# Designing a minibinder for a Streptomyces MarR-type protein

The target was an HTH marR-type domain-containing protein from Streptomyces.

Target sequence: MVTTIRNAGRWPPDRPKGDFVDEPHTSDSLPAAGDPWRDTGRLWERVVPLFSTVESRLDRVLLHRHGIGLASLMALGAVTRSHPEPATVGSVARHLGVNASSASRLLAQLEQSGWVNRSSAPCDRRISRLRATEAGRGVWDRASRTLDHELRTAFHVLAFHEKYAHIVARLCRTGGTGPCDGPSSP

Starting binder: SIFEVFFRLLSKSGKKYSRREQFLLLMIAYLELKIKEYSDKLTKEEIKELREFLEEAQERIEKAKSDEDLVDIFRDLLEPMEFIERIARR

The predicted pose of the binder on its target:
Amino acid sequence: MVTTIRNAGRWPPDRPKGDFVDEPHTSDSLPAAGDPWRDTGRLWERVVPLFSTVESRLDRVLLHRHGIGLASLMALGAVTRSHPEPATVGSVARHLGVNASSASRLLAQLEQSGWVNRSSAPCDRRISRLRATEAGRGVWDRASRTLDHELRTAFHVLAFHEKYAHIVARLCRTGGTGPCDGPSSP
Amino acid sequence: SIFEVFFRLLSKSGKKYSRREQFLLLMIAYLELKIKEYSDKLTKEEIKELREFLEEAQERIEKAKSDEDLVDIFRDLLEPMEFIERIARR
């Protein structure tokens, strides 16, 4: 029995088991060794360029429109979100998932641009405290709206755009491979 | 915004996420926003099931031990991505 209207286009998919329950893997139809499409590590190598493309586009748009790169904007966001508590190099590194030297470099650039201020902690002068300036909060407000819009656009393009659709289709094992007549008929 | 959701996901565990894990969290953040955006086109049960799926995906990212695990999560996230696109066209 084919999927009824009640199951078509619904979440979660409730497909017949016949063409989905078979998950042929390693067991009997492995391609020759070295096939990049069957190796999960090599499959991920094809996904990484898509992420890098999105990052590059975000960086260019942000630099052009707001004079701030993506990494710097993320650091500024981490400092801004710490309010009312001051940020530290450590807290920014943790929020961004980068090492302390990378965070320190980004924060120094933000300070040089006048977007964050640095001070010593009252209890320990070795601890630097960072807060966004009024100018820094202004940049964050404007640039984060641009970034939000661009991220939504990028993921919409990834999910739908023809240039990337073939990569997505190849990554899917295709529960309903045979009956894809609808998508294959222009 | 997608950033509010994304940063919330990043800070949930205190874990430093790799670039690949961050990409999956961005996909999840996008889907959470789309579920909200299209809530009037979804049943309450569909919304509940989608959110549980995304919460489970987040937990799988936390527990992932290999790139193979991350590829599996990525493949699984493609299903709700495709579903949301169909909803957008209704």

Every structure and ranking here came from prediction, not measurement.

## The binder's four helices

The first variant, Y30W/L33F, ranked lower than the starting design. Both replacements enlarged side chains on binder helix 2. Neither design could be placed reliably on the target, so no contacts explained the drop.

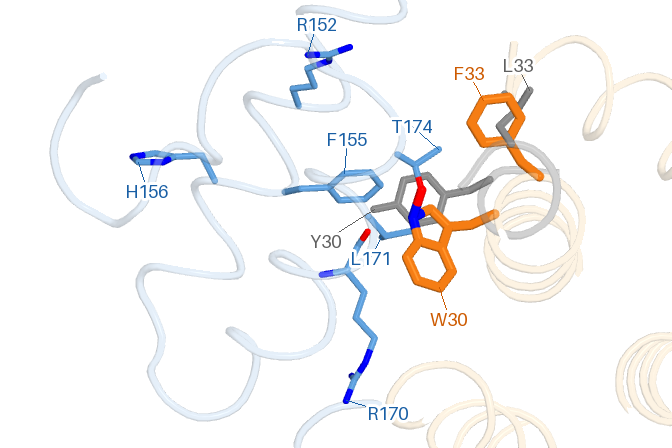
Y30W/L33F with target R152, F155 and H156, showing old side chains in gray, new ones in orange and target residues in blue. Throughout, dashed lines are the polar contacts of just the one model drawn; the text goes by what most predictions agree on, which may be fewer bonds.

Y30N/L78K was also less likely to bind, by the model. It traded a ring on helix 2 for a small amide and put a charge on helix 4. The binder's position stayed uncertain.

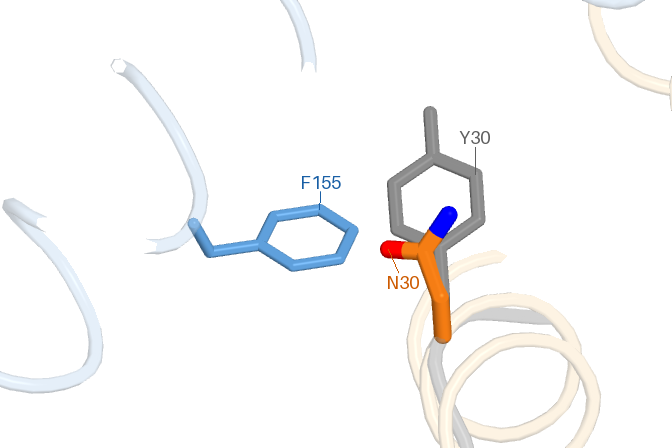
Y30N with target F155, the old binder laid onto the new pose.

I2R/L50I/R75V ranked below the start as well. Helix 1 gained a charge, helix 4 lost one, and a helix 3 side chain changed its branching, without a clear binding mode emerging.

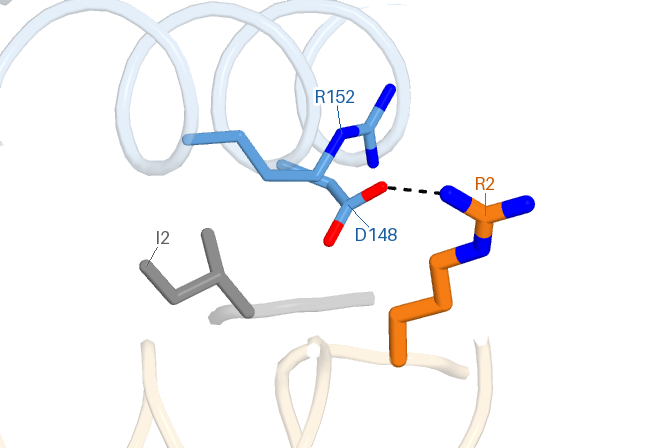
I2R with target D148 and R152, the old binder laid onto the new pose.

With F6L/L50Y, the ranking again fell. Removing a ring from helix 1 and adding one to helix 3 left the interface unresolved. The starting design remained the parent, the best design so far and the basis for the next variant.

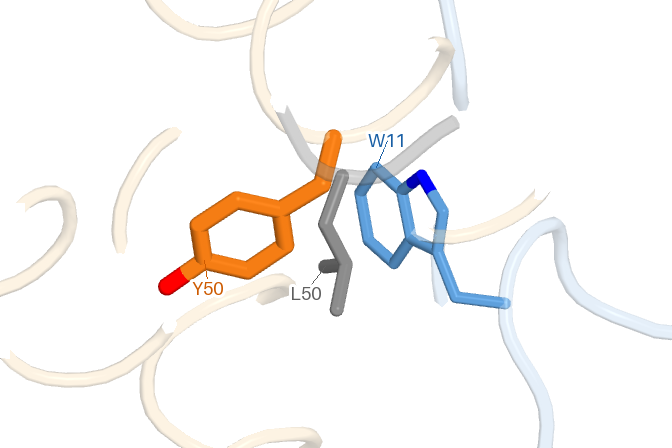
L50Y with target W11.

## Helix 1 and its surroundings

F7L/K16Q ranked far higher and became the parent. The binder now had a credible placement: its L7, on helix 1, lay against target G77, R81 and W140, while its loop residue Q16 met target G97. Leucine may have fitted where phenylalanine was too bulky, or removing the lysine's charge may have helped. The two effects were not separated.

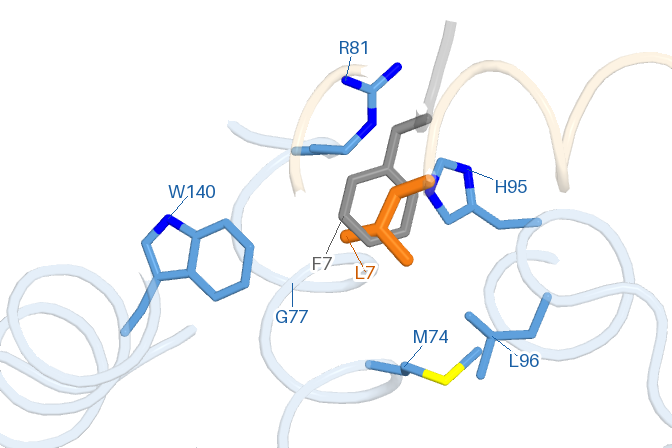
F7L with target G77, R81 and W140.

E4R/S11E/R89K was far less likely to bind than this parent, by the model. Binder E4 had grazed target R81 and W140, binder S11 had rested on target H95, and binder R89 had brushed target F160. The variant had no dependable placement. Arginine at position 4 could have repelled target R81, and glutamate may have been too large at position 11.

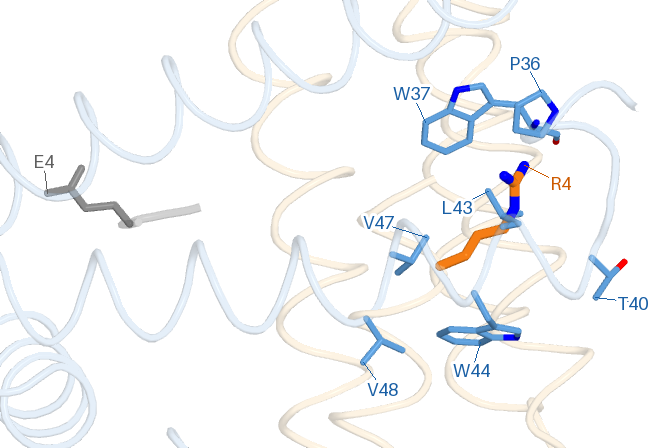
E4R with target W37, T40 and W44, the variant laid onto the parent's pose.

S11N/L50W also ranked far lower. In the parent, binder S11 touched target H95, and L50 on binder helix 3 sat against target W11. With both enlarged, the model no longer settled on an interface. Crowding at either site was a plausible cause.

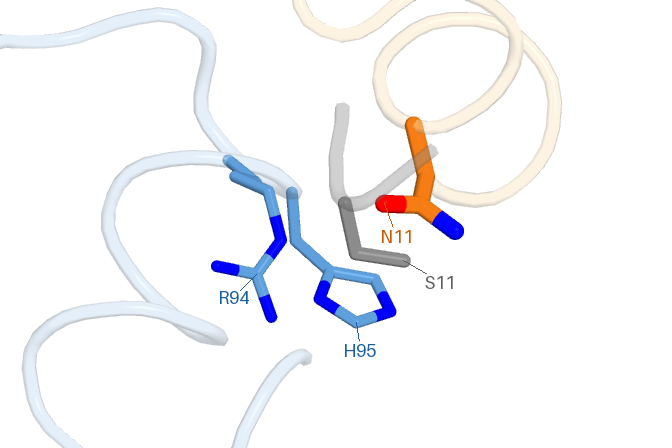
S11N with target R94 and H95.

L10R/L78M ranked about level with the parent and was not kept. Binder L10 had only skimmed target M74 and H95, whereas arginine lay along target H95 and L96 and hydrogen-bonded to their backbone. On helix 4, position 78 exchanged a faint contact with target E162 for packing against target L158. Binder Y30 also reached target R152, but binder F3, L7 and S11 lost touch with target L73, W140 and H95, respectively. The gains and losses may have cancelled.

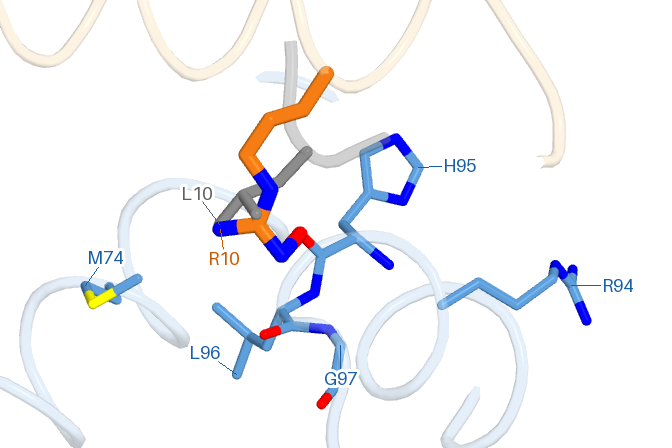
L10R with target M74, H95 and L96.

## Around target R152, F155 and E55

I2H/M27I dropped far below the parent. Binder I2 had nestled against target D148, L151 and R152, with a backbone hydrogen bond to D148, and M27 on binder helix 2 had leaned on target F155. The variant could not be positioned with confidence. A polar histidine and a stiffer, branched isoleucine may have been poor substitutes in this packing.

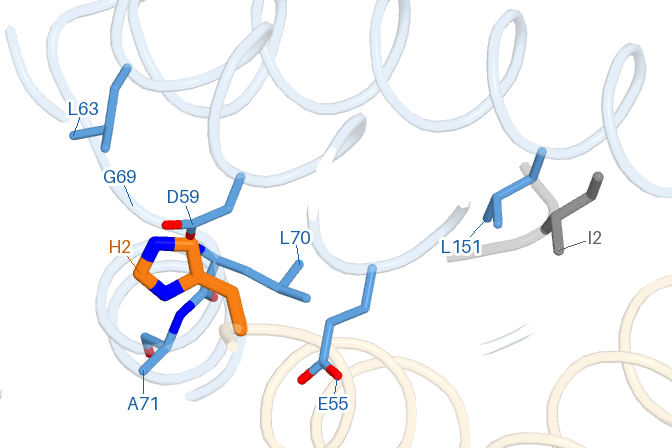
I2H with target E55, L70 and L151, the variant laid onto the parent's pose.

By the model, E37H/R89Q was less likely to bind. E37 on binder helix 2 had formed a salt bridge with target R152, and binder R89 had lightly touched target F160. Neither new residue kept a stable contact, although binder Y30 gained one with target R152. Losing the charge pair seemed the likelier cost.

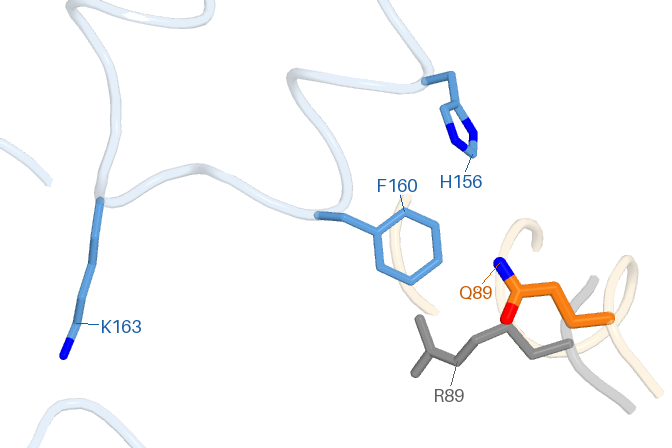
R89Q with target H156, F160 and K163.

R19H/M27F/D67A ranked far lower. Binder R19, on helix 2, had made a salt bridge with target E55, binder M27 had met target F155, and binder D67, on helix 4, had just reached target W44. No trustworthy arrangement remained. Mostly uncharged histidine would be a weak partner for glutamate, though this variant also shared the loss of M27 with an earlier steep drop.

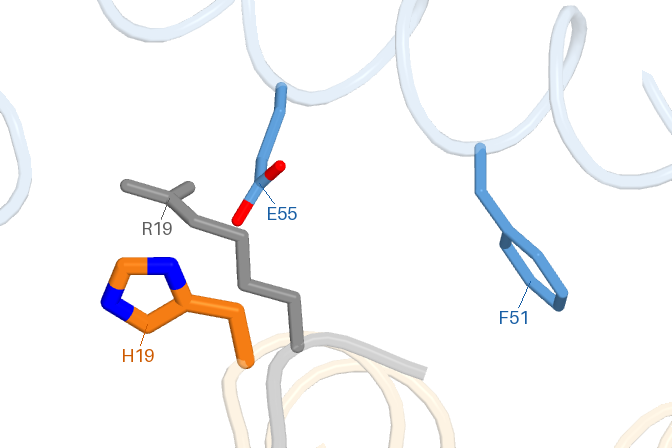
R19H with target F51 and E55.

## The binder's two ends

F3V/R90Q ranked higher and was carried forward. At binder position 3, valine kept phenylalanine's contacts with target M74, W140 and L147 but gave up L73. At the far end, Q90 lost the arginine's hydrogen bond to the backbone of target G9 and found no lasting partner.

The added contacts lay elsewhere: binder F6 met target M74, binder L10 met target H95, and binder E46 formed a salt bridge with target R10. A smaller residue at position 3 may have let helix 1 settle better, but it was not tried alone.

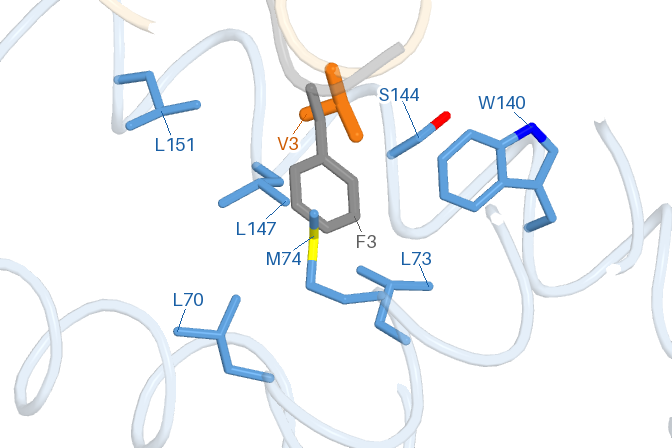
F3V with target L73, M74, W140 and L147.

## Helix 2 and the patch around target H95

Q22R/L26Y/V71I was far more likely to bind, by the model, and took over as parent. Binder Q22 had made only glancing contact with target L96 and G97, while R22 formed a salt bridge with target E55. Binder Y26 preserved leucine's packing against target L151 and F155, and added packing and a hydrogen bond with E55. On helix 4, I71 kept target W44 but lost valine's contacts with target T40 and L43.

Elsewhere, binder L7 gained a backbone hydrogen bond to target H95, and binder R19 and R20 reached target S52 and F51, respectively. Binder L10 left target H95, and binder E79 lost its salt bridge with target R15. Tyrosine plausibly suited a hydrophobic patch bordered by an acid, with arginine supplying the opposite charge, but no single replacement could be credited.

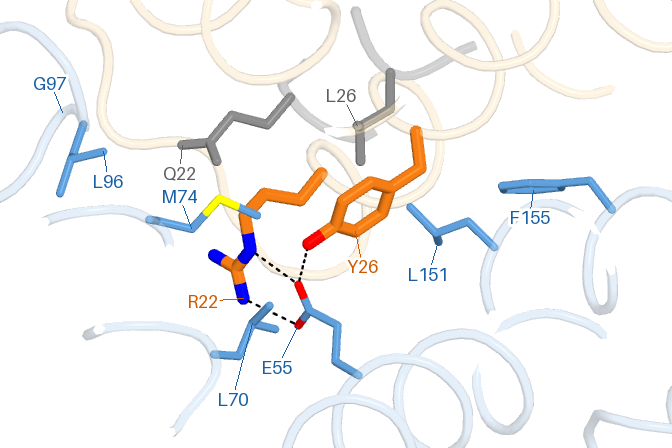
Q22R/L26Y with target E55, L151 and F155.

R19K/I47V ranked below the new parent. Lysine made weaker contact with target S52 than arginine had, while binder position 47, on helix 3, had no consistent target partner in either form. Binder Y26 lost its packing and hydrogen bond with target E55 and met target F51 instead, which binder R20 no longer touched. New contacts from binder F23 to target W44 and V47 apparently did not compensate.

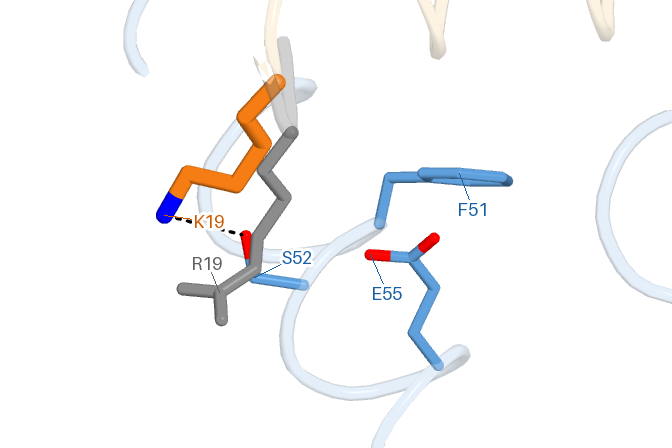
R19K with target F51, S52 and E55.

L10Q/S11G was less likely to bind than the parent, by the model. Binder L10 had rested on target L96; glutamine contacted both H95 and L96 and hydrogen-bonded to their backbone. Glycine retained little of serine's contact with target H95. Binder L7 gained packing with target H95, and binder F23 with target W44 and V47. However, binder I2 and R20 lost packing with target D148 and F51, respectively, and the hydrogen bond from binder Y26 to target E55 disappeared again. Those losses may have outweighed the new bonds.

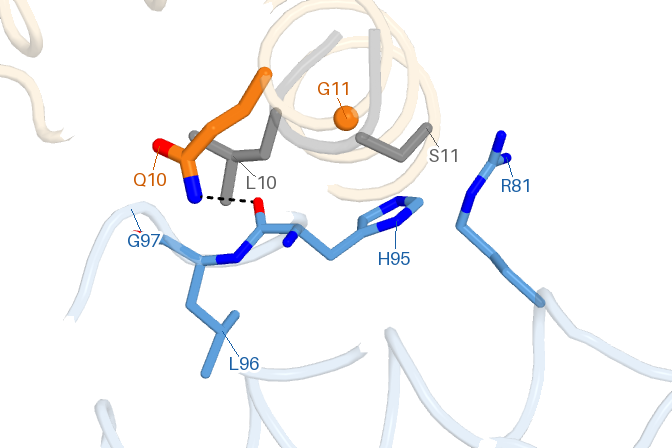
L10Q/S11G with target H95, L96 and G97.

## What this target wants from a binder

The best design combined F7L/K16Q, F3V/R90Q and Q22R/L26Y/V71I. It ranked far higher than the start, and its interface was predicted with confidence.

Final binder: SIVEVFLRLLSKSGKQYSRRERFLLYMIAYLELKIKEYSDKLTKEEIKELREFLEEAQERIEKAKSDEDLIDIFRDLLEPMEFIERIARQ

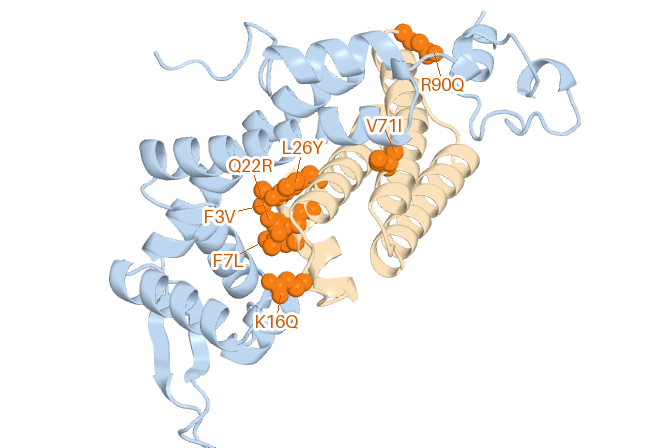
The final complex, with the target in pale blue, the binder in pale orange and side chains that differ from the start as orange spheres.

On binder helix 1, the predictions favored aliphatic side chains: I2 against target L151 and R152, V3 against target W140 and L147, and L7 against target M74, G77 and W140. Small, polar S11 sat beside target H95, and neutral Q16 beside target G97.

On helix 2, they favored hydrophobic packing flanked by charge pairs. Binder F23, Y26, M27 and Y30 gathered around target F155, binder R22 and Y26 engaged target E55, and binder E37 paired with target R152. Helices 3 and 4 covered two target tryptophans, with binder L50, F53 and F83 against W11, and binder L70 and I71 against W44.

The predictions disfavored variants that put polar residues at binder position 2, replaced S11, R19 or M27, removed the acid at 37, or put a large ring at 50. Each came with other replacements, so these cautions remain inferences. Extra hydrogen bonds from position 10 brought no net gain in either variant that made them, suggesting that a new contact is worth most when the rest of the interface stays in place.